A binder for this site on the addiction module toxin RelE has to deal with acidic side chains, exposed loop backbone and hydrophobic patches, all close together. The problem is to satisfy the polar groups while covering the nonpolar ones, here with a nanobody.

Target: MRVEYDPDFLKQLKKLDVRIRNRFKKVIIIFSKDPNNSVLNNHKLKDEWVGYRSIDVTNDYRAIYEEVKVGNETFAYFSAFGTHEELYSSIN

Starting nanobody: QVQLQESGGGLVQAGGSLRLSCAASGNIRSIRVMGWYRQAPGKEREFVAAINVDGDTDYADSVKGRFTISRDNAKNTVYLQMNSLKPEDTAVYYCASQPRTYWGQGTQVTVSS

Computed backbone of the complex, before any changes:
């Protein structure tokens, strides 16, 4: 699976602890070889995230992507990175 | 930067219908998902419905079968058709884009018994 990144995704990633960034580098290698690898917990999202998918990076951090078709090719476009709370918590 | 403007709110009797509109302007080519949230007095803002660029939709369980979200790409506008309205649907309805990133000002919906 070919991967592409939104510029804002890369900015978010750069702000994080080097441990999290290094974990993502390992996770994306696994994803590129097999996006269905069980360690990723790859699944469709619901509600306001309809049409997106999530993979686990750490116990708490998630990377959010969508599949994009260009001609006969499909690639993964990563657009959001955050903790479970940041992505799904209640809004006041 | 994206700006969202809601319209179509108002007062309606229980069992009635309303259609909300949300017009997007600014950097609209970056928008992948638009949706609706609502906030009743003294409650947290809750998800109502969303639609993405591919036309996939999702709804809160409390509105499934009664509300329908749709999109007019030519007008960069998302609609929420609300049927079979109940007093419990009374809230300020907010349009949002790129989940939780851009918000409209809100439009009041009041459902009287």
């Amino acid at each position: 699976m070919r991967v592409e990144y939104d510029p804002d995704f890369l900015k978010q990633l750069k702000k994080l602890d080097v441990r999290i960034r290094n974990r993502f580098k390992k996770v994306i290698i696994i994803f590129s070889k097999d996006p269905n690898n069980s360690v990723l917990n790859n699944h469709k999202l619901k509600d306001e995230w309809v049409g997106y998918r999530s993979i686990d990076v750490t116990n708490d951090y998630r990377a959010i992507y969508e599949e994009v078709k260009v001609g006969n090719e499909t690639f993964a476009y990563f657009s959001a990175f955050g903790t479970h709370e940041e992505l799904y918590s209640s809004i006041n | 930067q994206v700006q969202l403007q809601e319209s179509g709110g108002g007062l309606v009797q229980a069992g009635g219908s309303l259609r909300l509109s949300c017009a997007a302007s600014g950097n609209i080519r970056s928008i992948r998902v638009m949706g609706w949230y609502r906030q009743a007095p003294g409650k947290e803002r809750e998800f109502v419905a969303a639609i993405n660029v591919d036309g996939d939709t999702d709804y809160a369980d409390s509105v499934k079968g009664r509300f329908t979200i749709s999109r007019d790409n030519a007008k960069n506008t998302v609609y929420l058709q609300m049927n079979s309205l109940k007093p419990e649907d009374t809230a300020v309805y907010y349009c949002a884009s790129q989940p939780r990133t851009y918000w409209g000002q809100g439009t009041q919906v009041t459902v009287s018994s």

All structures and binding outcomes here are computed, with nothing measured in the lab. Numbering runs sequentially along each chain, without antibody conventions.

The first variant is R32→M/R100→T. R32 in CDR1 forms a salt bridge with target E66. R100 in CDR3 forms one with target E48, hydrogen-bonds to the backbone of target Y88 and S89, and rests against target Y88 and I91. The variant scores far below the start and has no reliable pose. Losing charge pairing probably hurts, though the two replacements cannot be separated.

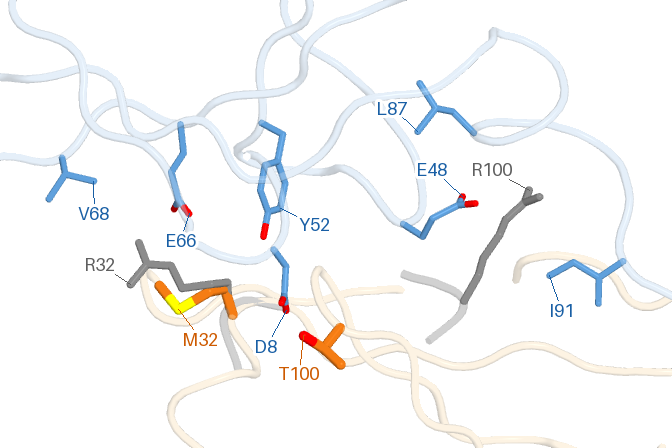
R32→M/R100→T near target E48, E66 and I91, with old side chains gray, new ones orange and target residues blue. Only one of the repeated predictions is pictured each time, with dashes for its possible hydrogen bonds; some don't hold up in repeat predictions, and the text doesn't count them.

A50→T changes a CDR2 residue that only grazes target D47, E48 and V50. Predicted affinity falls, and the binder cannot be placed with confidence. A branched side chain may be too bulky so close to this loop.

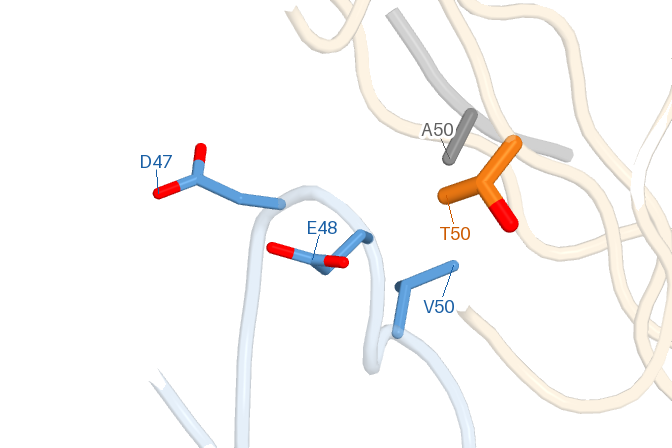
A50→T beside target D47, E48 and V50.

In T57→F/P99→Y, the CDR2 threonine hardly reaches target V50, while the CDR3 proline sits against target E48 and W49. The variant scores level with the start and is not kept. F57 remains peripheral, and Y99 meets target W49 and A80 and hydrogen-bonds to target S79. Hydrogen bonds to target Y88, S90 and I91 disappear elsewhere, perhaps cancelling the gain.

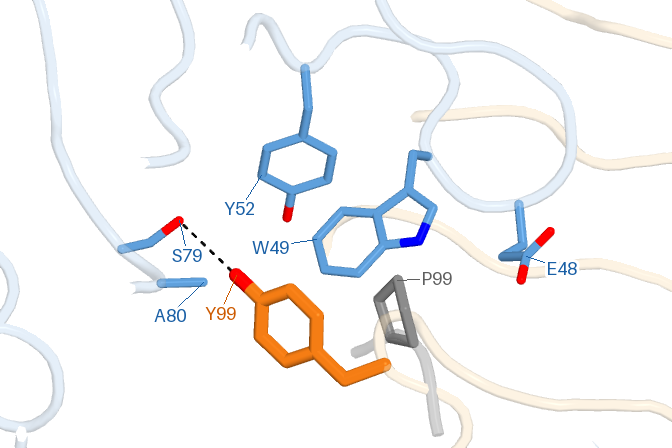
P99→Y among target E48, W49, S79 and A80.

R32→Y replaces the salt-bridge partner of target E66 with an aromatic residue. It scores below the start, with no dependable pose. Tyrosine is long and can donate a hydrogen bond, but the missing positive charge seems to matter.

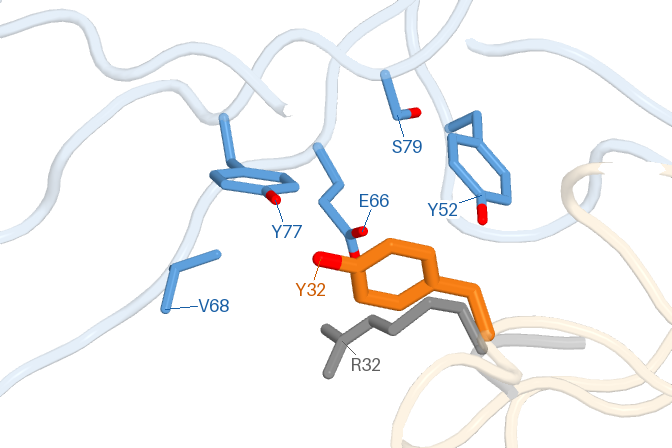
R32→Y overlaid on the earlier pose, near target Y52, E66 and V68.

D58→N/P99→I/R100→A combines those CDR3 positions with a CDR2 aspartate, which lies against target D47 and V50 and hydrogen-bonds to the D47 backbone despite their like charges. Predicted affinity falls steeply and the pose is uncertain. Any relief of repulsion may be outweighed by losing the contacts of R100, but no replacement is isolated.

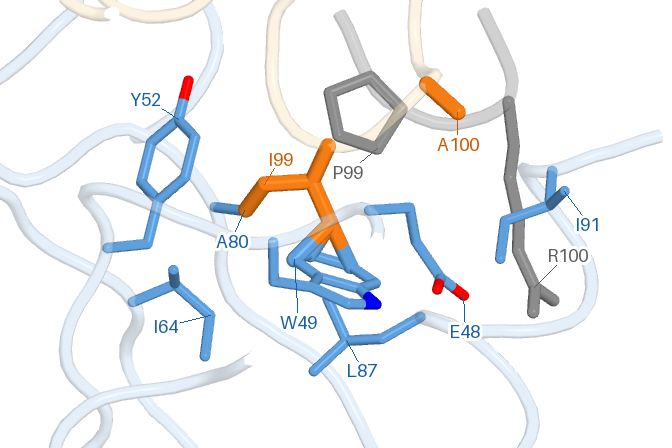
P99→I/R100→A near target E48, W49 and I91.

R29→Y alters a CDR1 residue with no consistent target contact. This variant scores above the start and becomes the running best. Y29 lies against target F75 and Y77, and an aromatic ring plausibly suits that patch better than a flexible cation. Binder R32 also picks up target V68, P99 reaches target Y52, and Q98 hydrogen-bonds to the backbone of target S79.

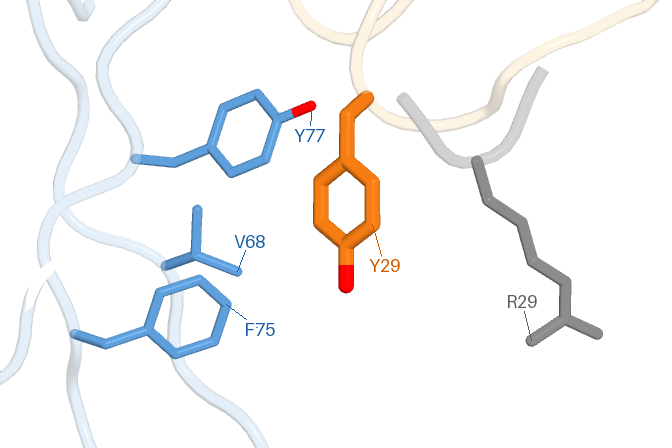
R29→Y beside target V68, F75 and Y77.

Y102→A removes a CDR3 side chain that hydrogen-bonds to target D8. Predicted affinity holds steady, and the tyrosine stays. A102 makes no lasting contact and the pose shifts: Y29 leaves its aromatic patch, while R32, N52 and Q98 gain packing on target Y52, V50 and E48, respectively. The D8 bond looks dispensable, though the rearrangement may be compensating.

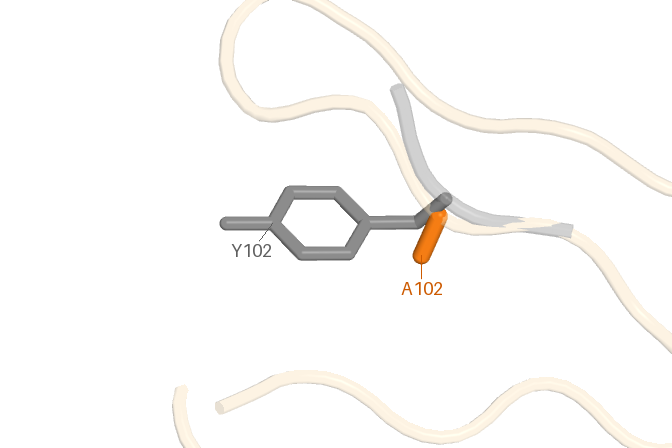
Y102→A, with no target residue near enough to draw.

R100→N/Y102→H changes both the arginine spanning target E48 and the Y88–I91 stretch and the tyrosine bonded to target D8. It scores below the running best. N100 offers only a hydrogen bond to target S90, H102 has no stable partner, and framework bonds to target E48 and S90 vanish. Since alanine is tolerated at 102, the arginine is the likelier loss.

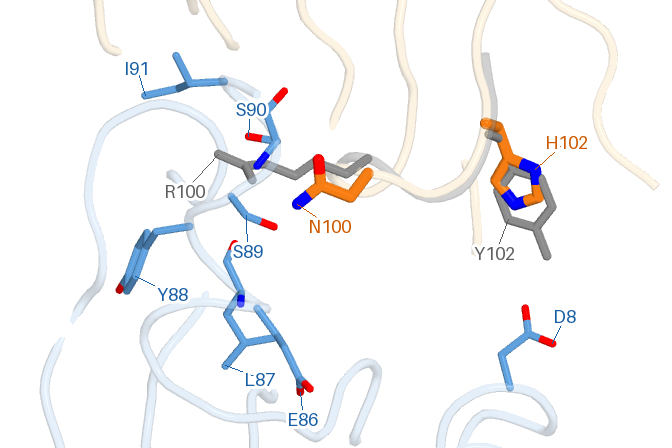
R100→N/Y102→H near target D8, Y88, S90 and I91.

Next is R32→Y/V33→L/P99→L. R32 contacts target E66 and V68, its CDR1 neighbor V33 covers target V50 and Y52, and P99 touches target E48, W49 and Y52. Predicted affinity falls sharply, leaving no trustworthy pose. R32→Y is already unfavorable alone, and the larger leucines may add crowding.

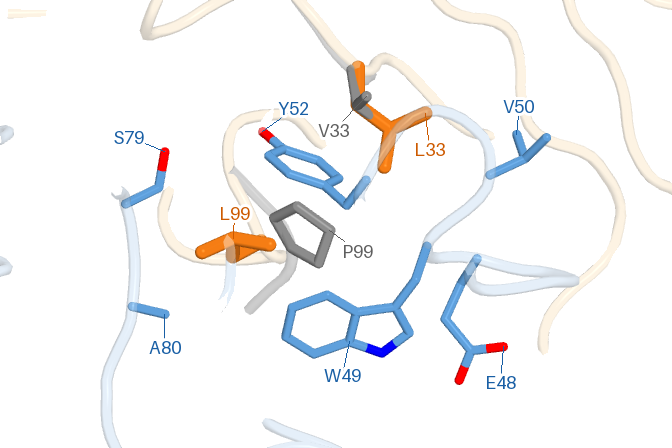
V33→L/P99→L near target W49, V50 and Y52.

N52→L/R100→T pairs a CDR2 residue that brushes target V50 and G51 with the arginine bridging to target E48. The result scores far below the running best and finds no convincing pose. That fits the other losses of R100, although the leucine's share is unknown.

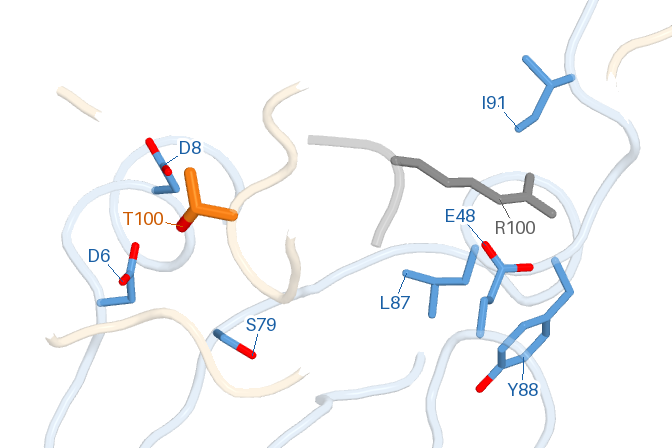
R100→T overlaid on the earlier pose, near target E48, Y88 and I91.

R32→D reverses the charge of the residue touching target E66 and V68. Predicted affinity falls a long way, and no pose is well supported. A short acid likely repels E66 and gives up the packing on V68.

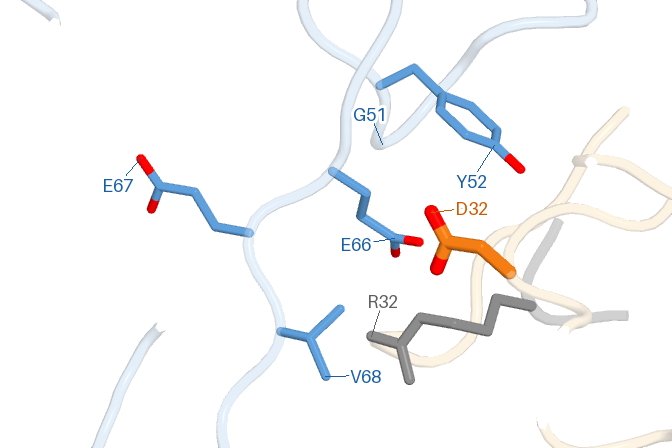
R32→D overlaid on the earlier pose, near target E66 and V68.

In V53→N/D58→Q/Q98→T, V53 of CDR2 skims target E66, D58 sits along target K46, D47 and V50, and Q98 of CDR3 bonds to the backbone of target S79. This scores far below the running best, without a credible pose. Changing side-chain lengths could break both backbone hydrogen bonds, but the cause is unresolved.

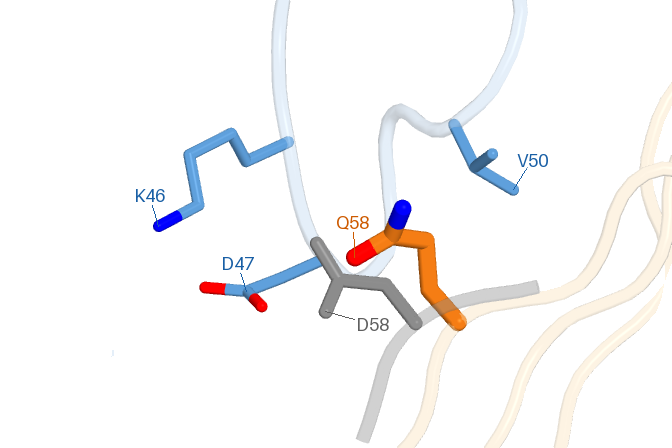
D58→Q beside target K46, D47 and V50.

S30→R/V33→T changes two CDR1 residues, a serine just within reach of target D6 and the valine on target V50 and Y52. Predicted affinity rises strongly, making this the running best. R30 forms salt bridges with target D6 and D8. T33, similar in shape to valine, keeps the packing and adds a hydrogen bond to the target V50 backbone. Either could drive the gain. Elsewhere, Q98 moves its backbone bond from target S79 to E48, and Y37 loses its bond to E48.

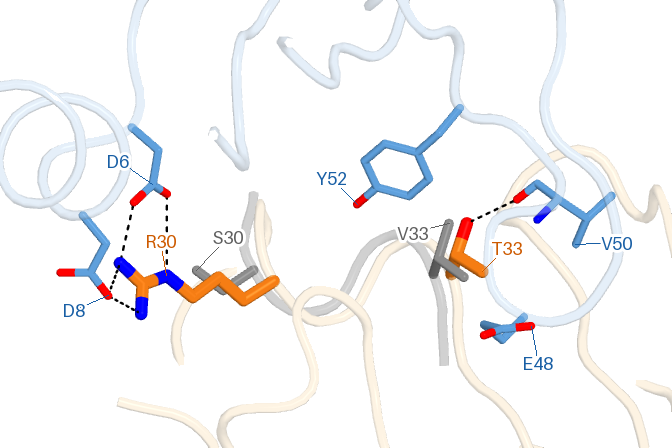
S30→R/V33→T with target D6, D8, V50 and Y52.

Y29→P/D58→E replaces the ring resting on target Y77 and the aspartate bonded to the target D47 backbone. It scores far below the running best, and its placement is unreliable. Proline gives up the aromatic contact and may distort CDR1, while the longer acid may miss the backbone bond.

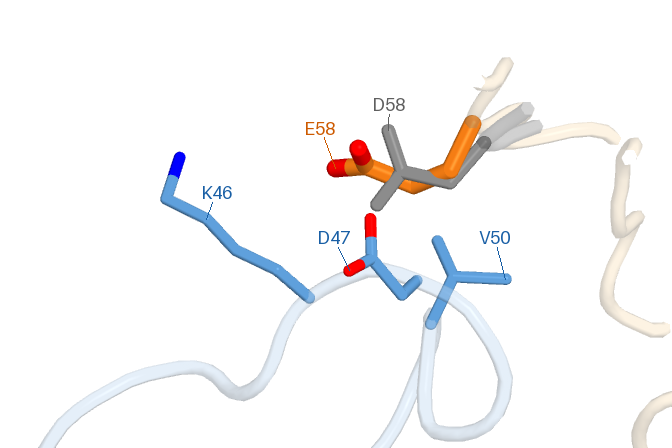
D58→E beside target K46, D47 and V50.

With N52→S/T57→I/P99→A, the old residues respectively touch target G51, graze target V50, and lie against target W49 and S79. Predicted affinity rises, and all three carry into the running best. S52 and I57 make only marginal contact, while A99 fits against target E48 and W49. Framework Y37 and R45 regain hydrogen bonds to target E48 and I91, though Q98 lets go of E48. Smaller residues at 52 and 99 may let the binder settle better, but none can be credited individually.

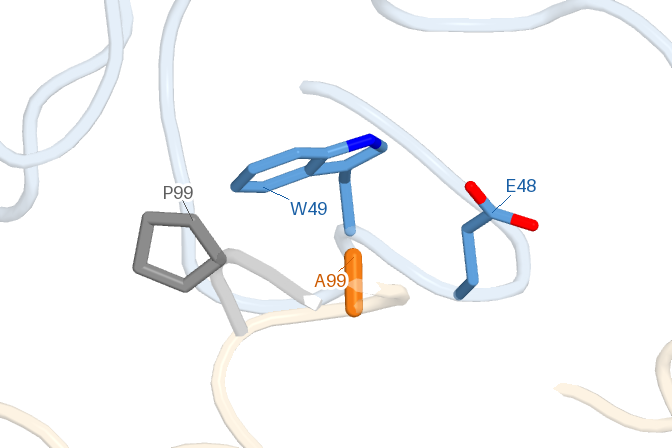
P99→A against target E48 and W49.

Y102→P changes a residue that now only grazes target D8. Predicted affinity falls heavily. P102 has no consistent contact, and the Y37 and R45 hydrogen bonds are lost, along with A50's packing on target E48. Because alanine is tolerated here in an earlier background, proline's backbone constraint is the likelier cause.

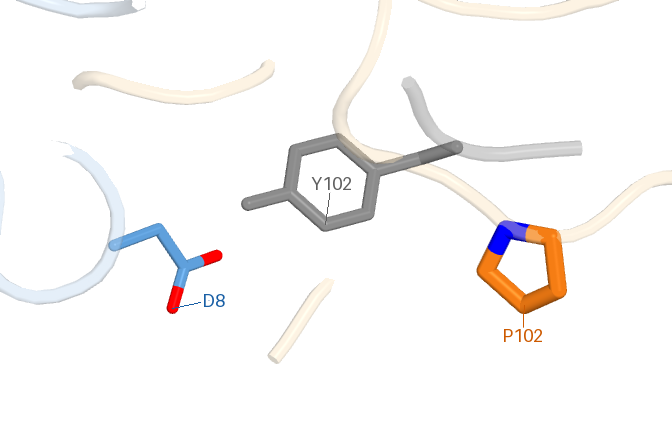
Y102→P near target D8.

The best design overall carries R29→Y/S30→R/V33→T/N52→S/T57→I/P99→A. It scores far above the start and has a confidently predicted interface.

Final nanobody: QVQLQESGGGLVQAGGSLRLSCAASGNIYRIRTMGWYRQAPGKEREFVAAISVDGDIDYADSVKGRFTISRDNAKNTVYLQMNSLKPEDTAVYYCASQARTYWGQGTQVTVSS

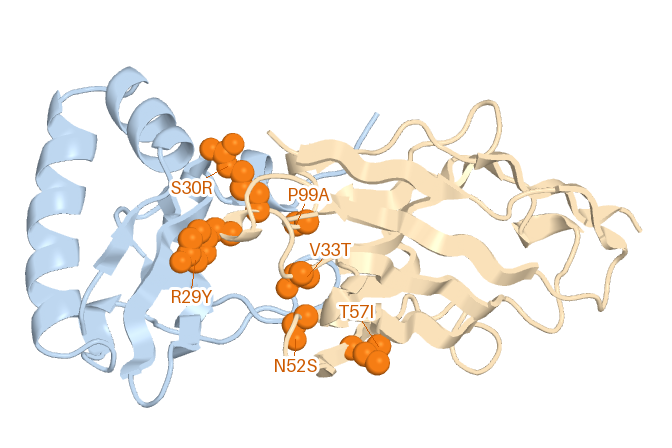
The final complex, with the target pale blue, the binder pale orange and the changed side chains as orange spheres.

For this target, the predictions favor arginines facing its acidic groups: binder R30 at D6 and D8, R32 at E66, and R100 at E48, where it also reaches the L87–S89 backbone. They favor an aromatic at binder 29 against target F75 and Y77, and a compact hydrogen-bonding residue at 33 beside target V50. Binder D58 is worth keeping on the target D47 backbone, although it is never replaced alone. The framework contributes too, with Y37, E44, R45, F47 and W103 holding target D47, E48, S90 and I91.

Small side chains appear to suit binder 50 and work at 52 and 99, though 99 also tolerates tyrosine in one combination. The predictions argue against losing the positive charge at 32 or 100, placing an acid opposite target E66, branching at 50, and proline at 102.